Mutations in a minibinder against the RasGEF1A N-terminal domain

The target was the N-terminal Ras-GEF domain of Ras-GEF domain-containing family member 1A from Xenopus tropicalis.

Target sequence: QDGSLVSGSLEVLIERLVPTLDYYPDKTYIFTFLLSARIFIHPYEILAKVGQMCIKQKQQLESGSEADKAKLKSFAAKIIQLLREWTETFPFDFQDERARKEMKEIAQRITQCDEENGTIKKSISQMTQNVL

Starting binder sequence: SLIERAYRQLDENAASDNPRIRRAGRMWLRLLDRMVEEYGDEIEDEESEEEFMMDFYETMIAEAYEANN

This is the structural model for those sequences.
């Protein structure tokens, strides 16, 4: 009917890429999907969708208790890990300035409440170095 | 078309200097050729092309797991 049908099919595969509290995609899936998906969708578009999904889950966790704050840190660490693996395996995806921008927005949004001096801030710097 | 984009990208992968990417590209080109030969006549519109390509994607993922074992 319109472009949403193609989007919807790939959205399921993108959902399998995005970590949750109890899930992290294995290396075979990360490699295979990220390498093959560029057939249909630019890396920056995948990153934008990943960002939407990450923020939605973060917001659900933020509405919870103090125990949910620890879950937020664990979730954020998983998202940063995924971005590190992506930049390490496919640095050429980030030659596109749009992809670098989307990656930085994800990292900033997922860590915005505790950006002061974390290991996460150093990991973000390393991700940027990987793609220079 | 999606199939044409797939061939272009997989040809690029198969010519990669990275041996893992190159091997994956060659394997997936063979799969795509086979699926086009076997099911290509069933592609009549954009919806059937999307379905074909999603089946191709799922098969690529399954084969990647087999290749890593």
């Amino acid at each position: 009917q319109d472009g949403s049908l193609v989007s919807g099919s790939l959205e399921v595969l993108i959902e399998r890429l995005v970590p949750t509290l109890d899930y992290y995609p294995d290396k075979t899936y990360i490699f295979t999907f990220l390498l093959s998906a560029r057939i249909f969708i630019h890396p920056y578009e995948i990153l934008a969708k990943v960002g939407q999904m990450c923020i939605k889950q973060k917001q659900q966790l933020e509405s919870g208790s103090e125990a949910d704050k620890a879950k937020l840190k664990s979730f954020a660490a998983k998202i940063i890990q995924l971005l590190r693996e992506w930049t390490e395996t496919f640095p050429f995806d980030f030659q596109d300035e749009r992809a670098r921008k989307e990656m930085k927005e994800i990292a900033q949004r997922i860590t915005q409440c505790d950006e002061e001096n974390g290991t996460i801030k150093k990991s973000i710097s390393q991700m940027t170095q990987n793609v220079l | 078309s999606l199939i044409e984009r797939a061939y272009r990208q997989l040809d690029e992968n198969a010519a990669s200097d990275n041996p893992r990417i190159r091997r994956a590209g060659r394997m997936w080109l063979r799969l795509l050729d086979r699926m086009v030969e076997e099911y290509g006549d069933e592609i009549e519109d954009e919806e059937s092309e999307e379905e074909f390509m999603m089946d191709f994607y799922e098969t690529m993922i399954a084969e990647a797991y087999e290749a890593n074992n």

All structures and effects on binding were computed predictions, not measurements.

Mutant 1. Two binder mutations, L to F at position 2 in helix 1 and E to I at position 50 in helix 3, were together predicted to be tolerated, with no net change. F2 lay against target F40 as the leucine had, while I50 kept the glutamate's contact with target V6 but not with L5. Some packing appeared elsewhere, but hydrogen bonds to target D26 and the backbone of A37 and I39 disappeared. Gains and losses may have cancelled, and the starting design remained the running best.

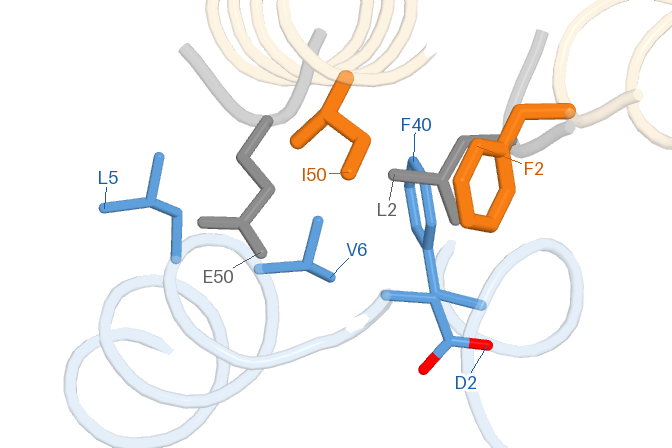
L to F at position 2 and E to I at position 50, with old side chains in gray, new ones in orange and target D2, L5, V6 and F40 in blue. These views use one predicted model apiece and draw its polar contacts as dashes; the discussion ignores those that don't recur across predictions.

Mutant 2. In helix 2, W to G at position 28 came with R to E at position 30. The prediction was neutral, and neither was kept. The tryptophan had rested on target T32 and L35, whereas glycine made no lasting contact, and position 30 had none with either residue. Removing so large a ring at no net cost suggested that it contributed little, although the second mutation could have masked an effect.

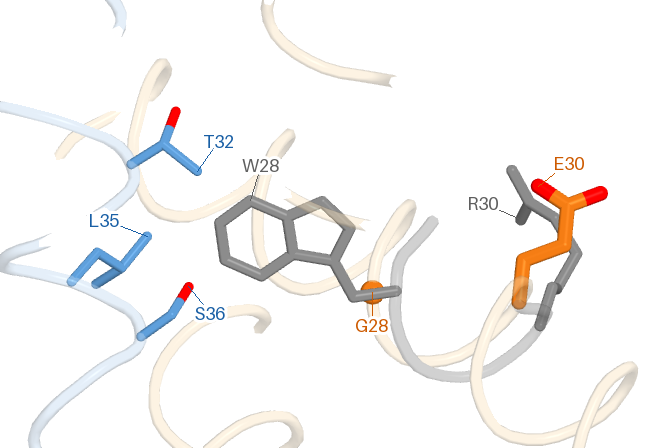
W to G at position 28 and R to E at position 30, shown with target T32, L35 and S36.

Mutant 3. R to M at position 20, in helix 2, was predicted to be damaging and was dropped. The arginine had leaned on the ring of target F31. Methionine can also sit well against aromatic rings, but this mutant could not be placed reliably on the target, so the contacts offered no explanation.

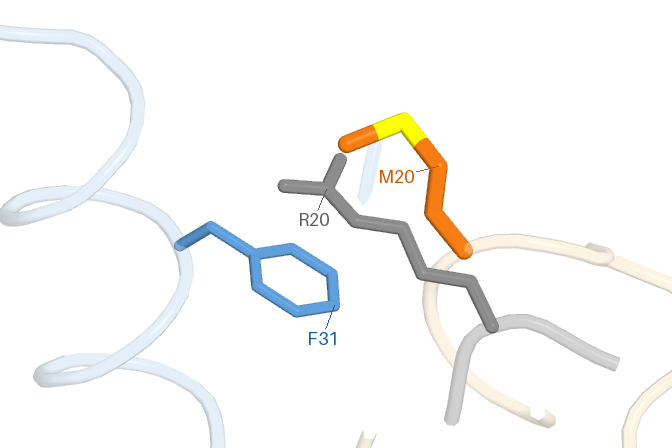
R to M at position 20, beside target F31.

Mutant 4. Combining N to L at position 13 in helix 1 with W to T at position 28 left predicted binding about level, and the running best stood. L13 retained the asparagine's contact with target L35 and also reached F92, both suitable neighbours for a nonpolar side chain. Binder T28 only grazed target L35 and lacked the tryptophan's contact with T32. The effects of the two mutations could not be separated.

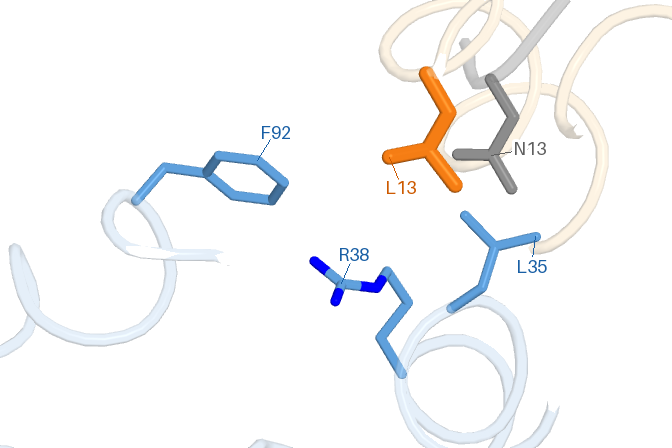
N to L at position 13, with target L35, R38 and F92.

Mutant 5. Y to N at position 65, in helix 3, was predicted to be tolerated but brought no gain and was not kept. The tyrosine had lain against target D26 and T28 and hydrogen bonded to D26, while the shorter asparagine merely brushed target R16 and Y29. New hydrogen bonds from binder N68 to target D26 and from binder E58 to target S9 may have compensated.

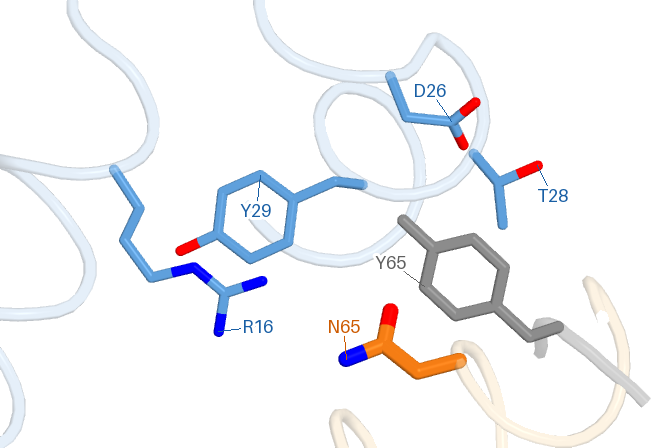
Y to N at position 65, with target R16, D26, T28 and Y29.

Mutant 6. For Y to H at position 65, the computed outcome was again little changed, and tyrosine stayed. Histidine could in principle offer target D26 a ring and a hydrogen bond donor, as tyrosine had. The modelled complex was too uncertain to show this, however, which left the apparent tolerance in doubt.

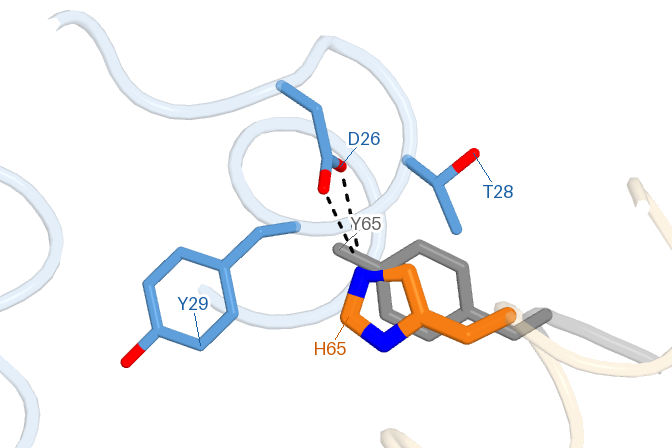
Y to H at position 65, with target D26, T28 and Y29.

Mutant 7. R to D at position 5, in helix 1, was predicted to be slightly damaging and was set aside. The arginine had hydrogen bonded to the backbone of target I39. Aspartate is shorter, oppositely charged and unable to donate such a bond from its side chain, which might account for the small loss, but there was no dependable model of the mutant complex to check.

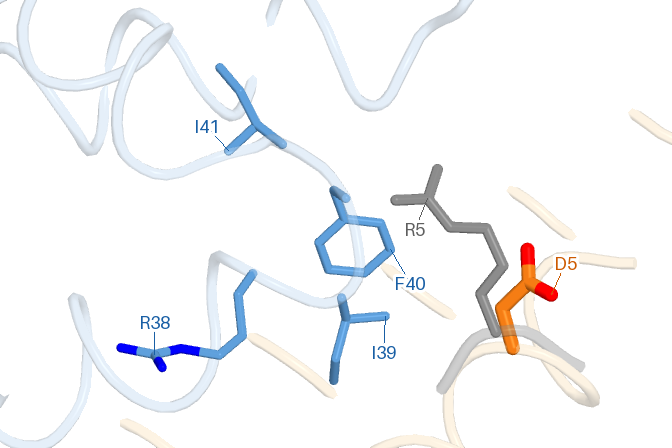
R to D at position 5, with target R38, I39, F40 and I41.

Mutant 8. On its own, W to Q at position 28 was predicted to be slightly advantageous, and this mutant became the running best. Where tryptophan had pressed against target T32 and L35, glutamine touched both only lightly. The contacts did not explain the gain, but together with the glycine and threonine mutants it suggested that the site had no need of a bulky aromatic residue.

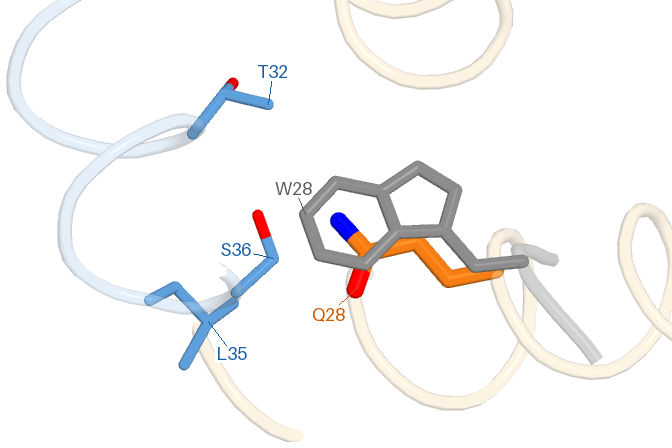
W to Q at position 28, with target T32, L35 and S36.

Mutant 9. With binder Q28 now in place, N to M at position 13 came out as damaging in the prediction and was discarded. The asparagine had contacted target L35, and the mutant's position on the target was unresolved. Leucine had been tolerated here alongside a different mutation, so nonpolar character alone was not an evident cause.

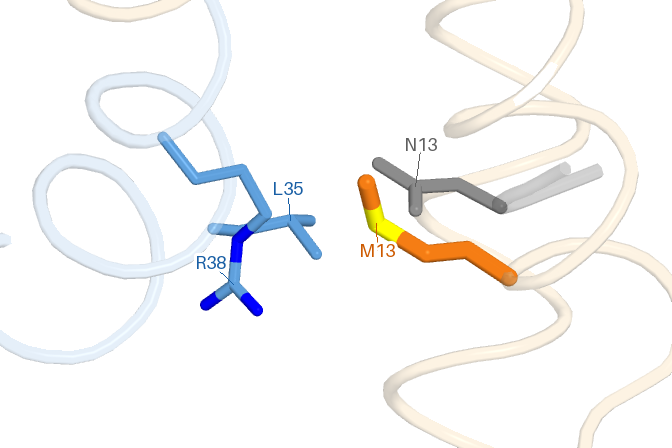
N to M at position 13, with target L35 and R38.

Mutant 10. R to L at position 20 in helix 2 was paired with Y to L at position 57 in helix 3. The pair was predicted to be strongly advantageous, and both mutations entered the running best. L20 took over the arginine's contact with target F31. Binder Y57 had lain among target L13, F33, S36, A37 and F40, hydrogen bonding to S36 and the F33 backbone. The smaller L57 kept target L13 and F40, and binder Q28 now supplied a hydrogen bond to target S36. Leucine may have suited these nonpolar surfaces by covering them without burying a charge or a hydroxyl. Neither mutation could be credited alone, and the earlier methionine result showed that making position 20 nonpolar was not enough in itself.

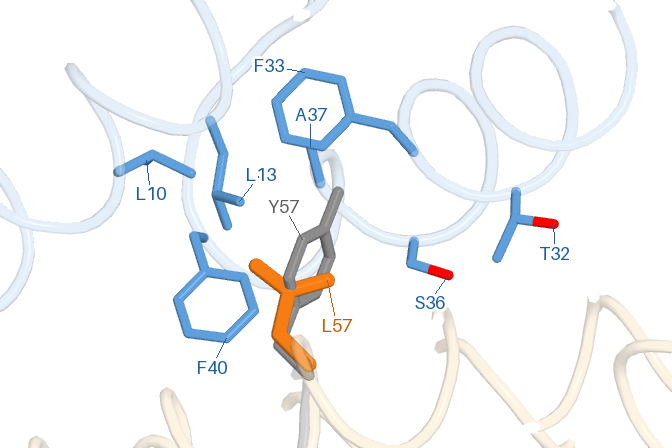
Y to L at position 57, among target L10, L13, T32, F33, S36, A37 and F40.

Mutant 11. L to E at position 20 was predicted to be severely damaging, so leucine was retained. The contact with target F31 vanished, the glutamate found no stable partner, and the binder sat differently on the target. A carboxylate is costly to strip of water and probably matched the phenyl ring poorly, unlike leucine or the original arginine, whose positive charge can interact favorably with an aromatic face.

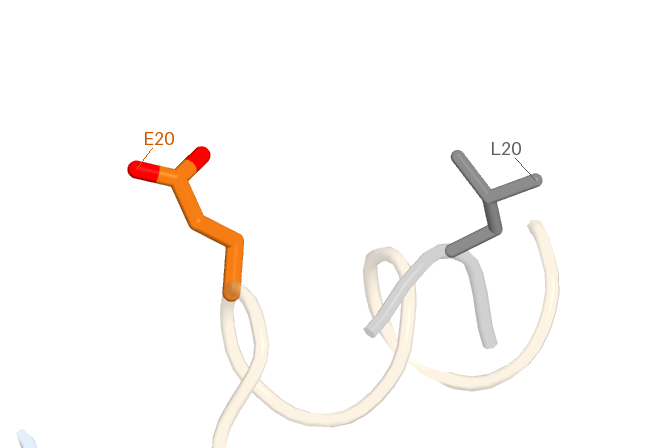
L to E at position 20, with the previous binder superimposed on the new pose and no target residue near enough to draw.

Mutant 12. Changing I to Q at position 61, in helix 3, had a strongly damaging predicted effect, and the mutation was rejected. The isoleucine had nestled against target L13 and Y29. A polar amide would plausibly serve this hydrophobic patch badly, though that inference rested on the old contacts because the mutant gave no trustworthy binding geometry.

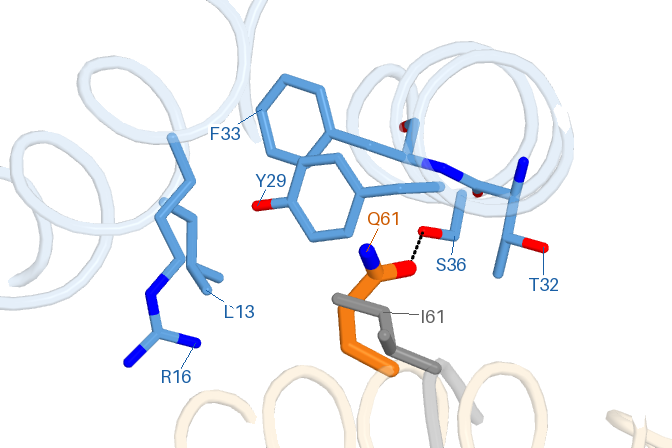
I to Q at position 61, with target L13, R16, Y29, T32, F33 and S36.

Mutant 13. M to I at position 60, in helix 3, was modelled as slightly advantageous and joined the running best. Methionine had sat against target S36, whereas isoleucine only skimmed T32 and S36, and the hydrogen bond from binder Q28 to target S36 was lost. Nothing in these contacts accounted for the small gain, but that bond appeared dispensable.

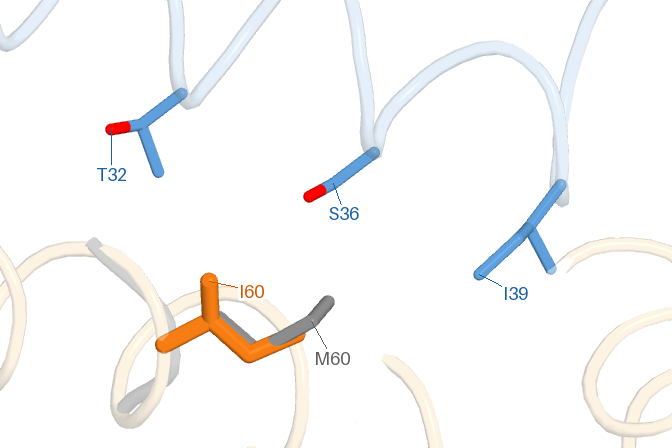
M to I at position 60, with target T32, S36 and I39.

Mutant 14. Q to E at position 9, in helix 1, made no appreciable difference to predicted binding and was not adopted. Both side chains lay along target R38 and I39, and the new negative charge formed no modelled salt bridge with the arginine. Elsewhere, binder R5 gained a hydrogen bond to target H42, while binder N68 lost its bond to target T28.

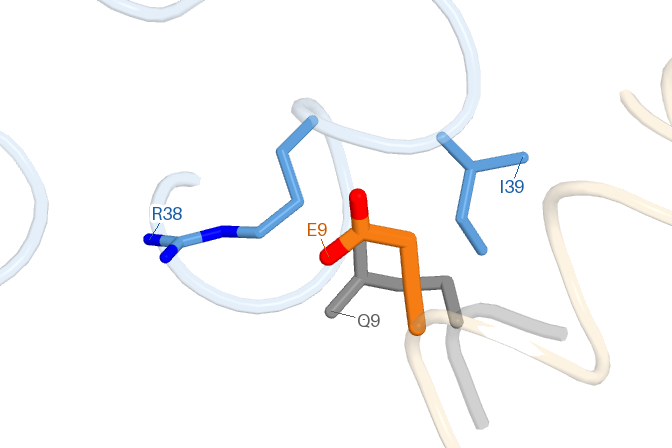
Q to E at position 9, with target R38 and I39.

Mutant 15. Q to L at position 9 and L to F at position 10, neighbours in helix 1, were predicted to be tolerated without benefit, leaving the running best as it was. Position 9 still met target R38 and I39, and position 10 still met I39. The added hydrophobic bulk reached no new partner, which may be why it achieved so little.

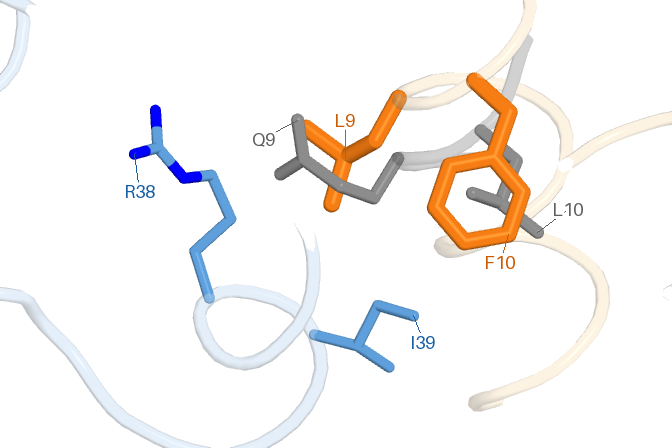
Q to L at position 9 and L to F at position 10, with target R38 and I39.

Mutant 16. Tested alone, Q to L at position 9 was likewise predicted to be neutral and was not carried forward. Leucine contacted target R38 and I39 just as glutamine and glutamate had, suggesting that the carbon portion of the side chain mattered more than its tip. The hydrogen bond between binder Q28 and target S36 returned, as in the preceding mutant, with no net gain.

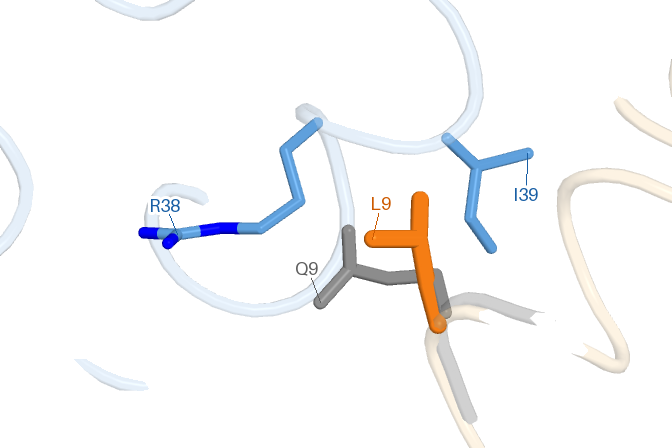
Q to L at position 9, with target R38 and I39.

Mutant 17. M to R at position 35, in helix 2, was tolerated in the prediction but did not displace the running best. Neither residue engaged the target consistently, which fitted the unchanged outcome. New contacts from binder E47 and E50 to target Q1 and V6, respectively, brought no evident advantage.

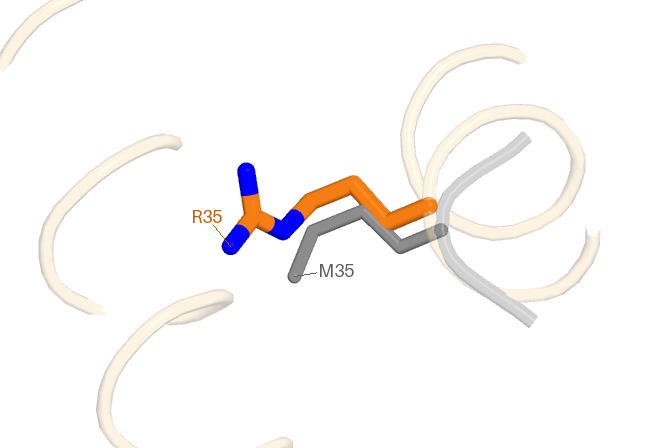
M to R at position 35, with no target residue near enough to draw.

The best design overall was mutant 13, which carried R to L at position 20, W to Q at position 28, Y to L at position 57 and M to I at position 60. It was predicted to bind far better than the starting design, and its interface was modelled with confidence.

Final binder sequence: SLIERAYRQLDENAASDNPLIRRAGRMQLRLLDRMVEEYGDEIEDEESEEEFMMDFLETIIAEAYEANN

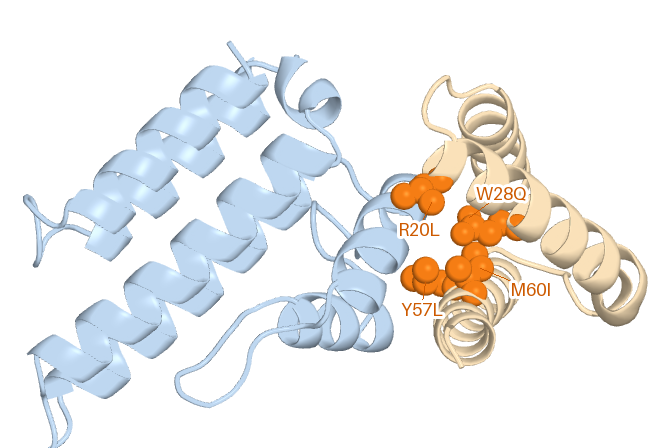
The whole final complex, with the target in pale blue, the binder in pale orange and the side chains that differ from the start as orange spheres.

For this target, the predictions favored medium-sized aliphatic side chains on its hydrophobic patches. Binder L20, I21 and A24 covered target F31, with I21 extending to target L35, F90 and F92. Binder M53, M54, L57 and I61 covered the surface around target L10, L13, Y29 and F40, while binder helix 1 lay over target R38, I39 and F40. The strongest support was for leucines at positions 20 and 57 together and for keeping isoleucine at 61, with slight preferences for glutamine at 28 and isoleucine at 60. Binder positions 21, 24, 53 and 54 were never varied, so their roles rested on modelled contacts alone. Binder Y65 and N68 added hydrogen bonds to target D26 and T28, though position 65, like position 9, accepted other residues.

The predictions weighed most heavily against glutamate at binder position 20 and glutamine at 61, plainly against methionine at 13 or 20, and slightly against aspartate at 5. They gave no consistent reward for larger aromatic rings, extra hydrogen bonds or added contacts with the start of the target chain.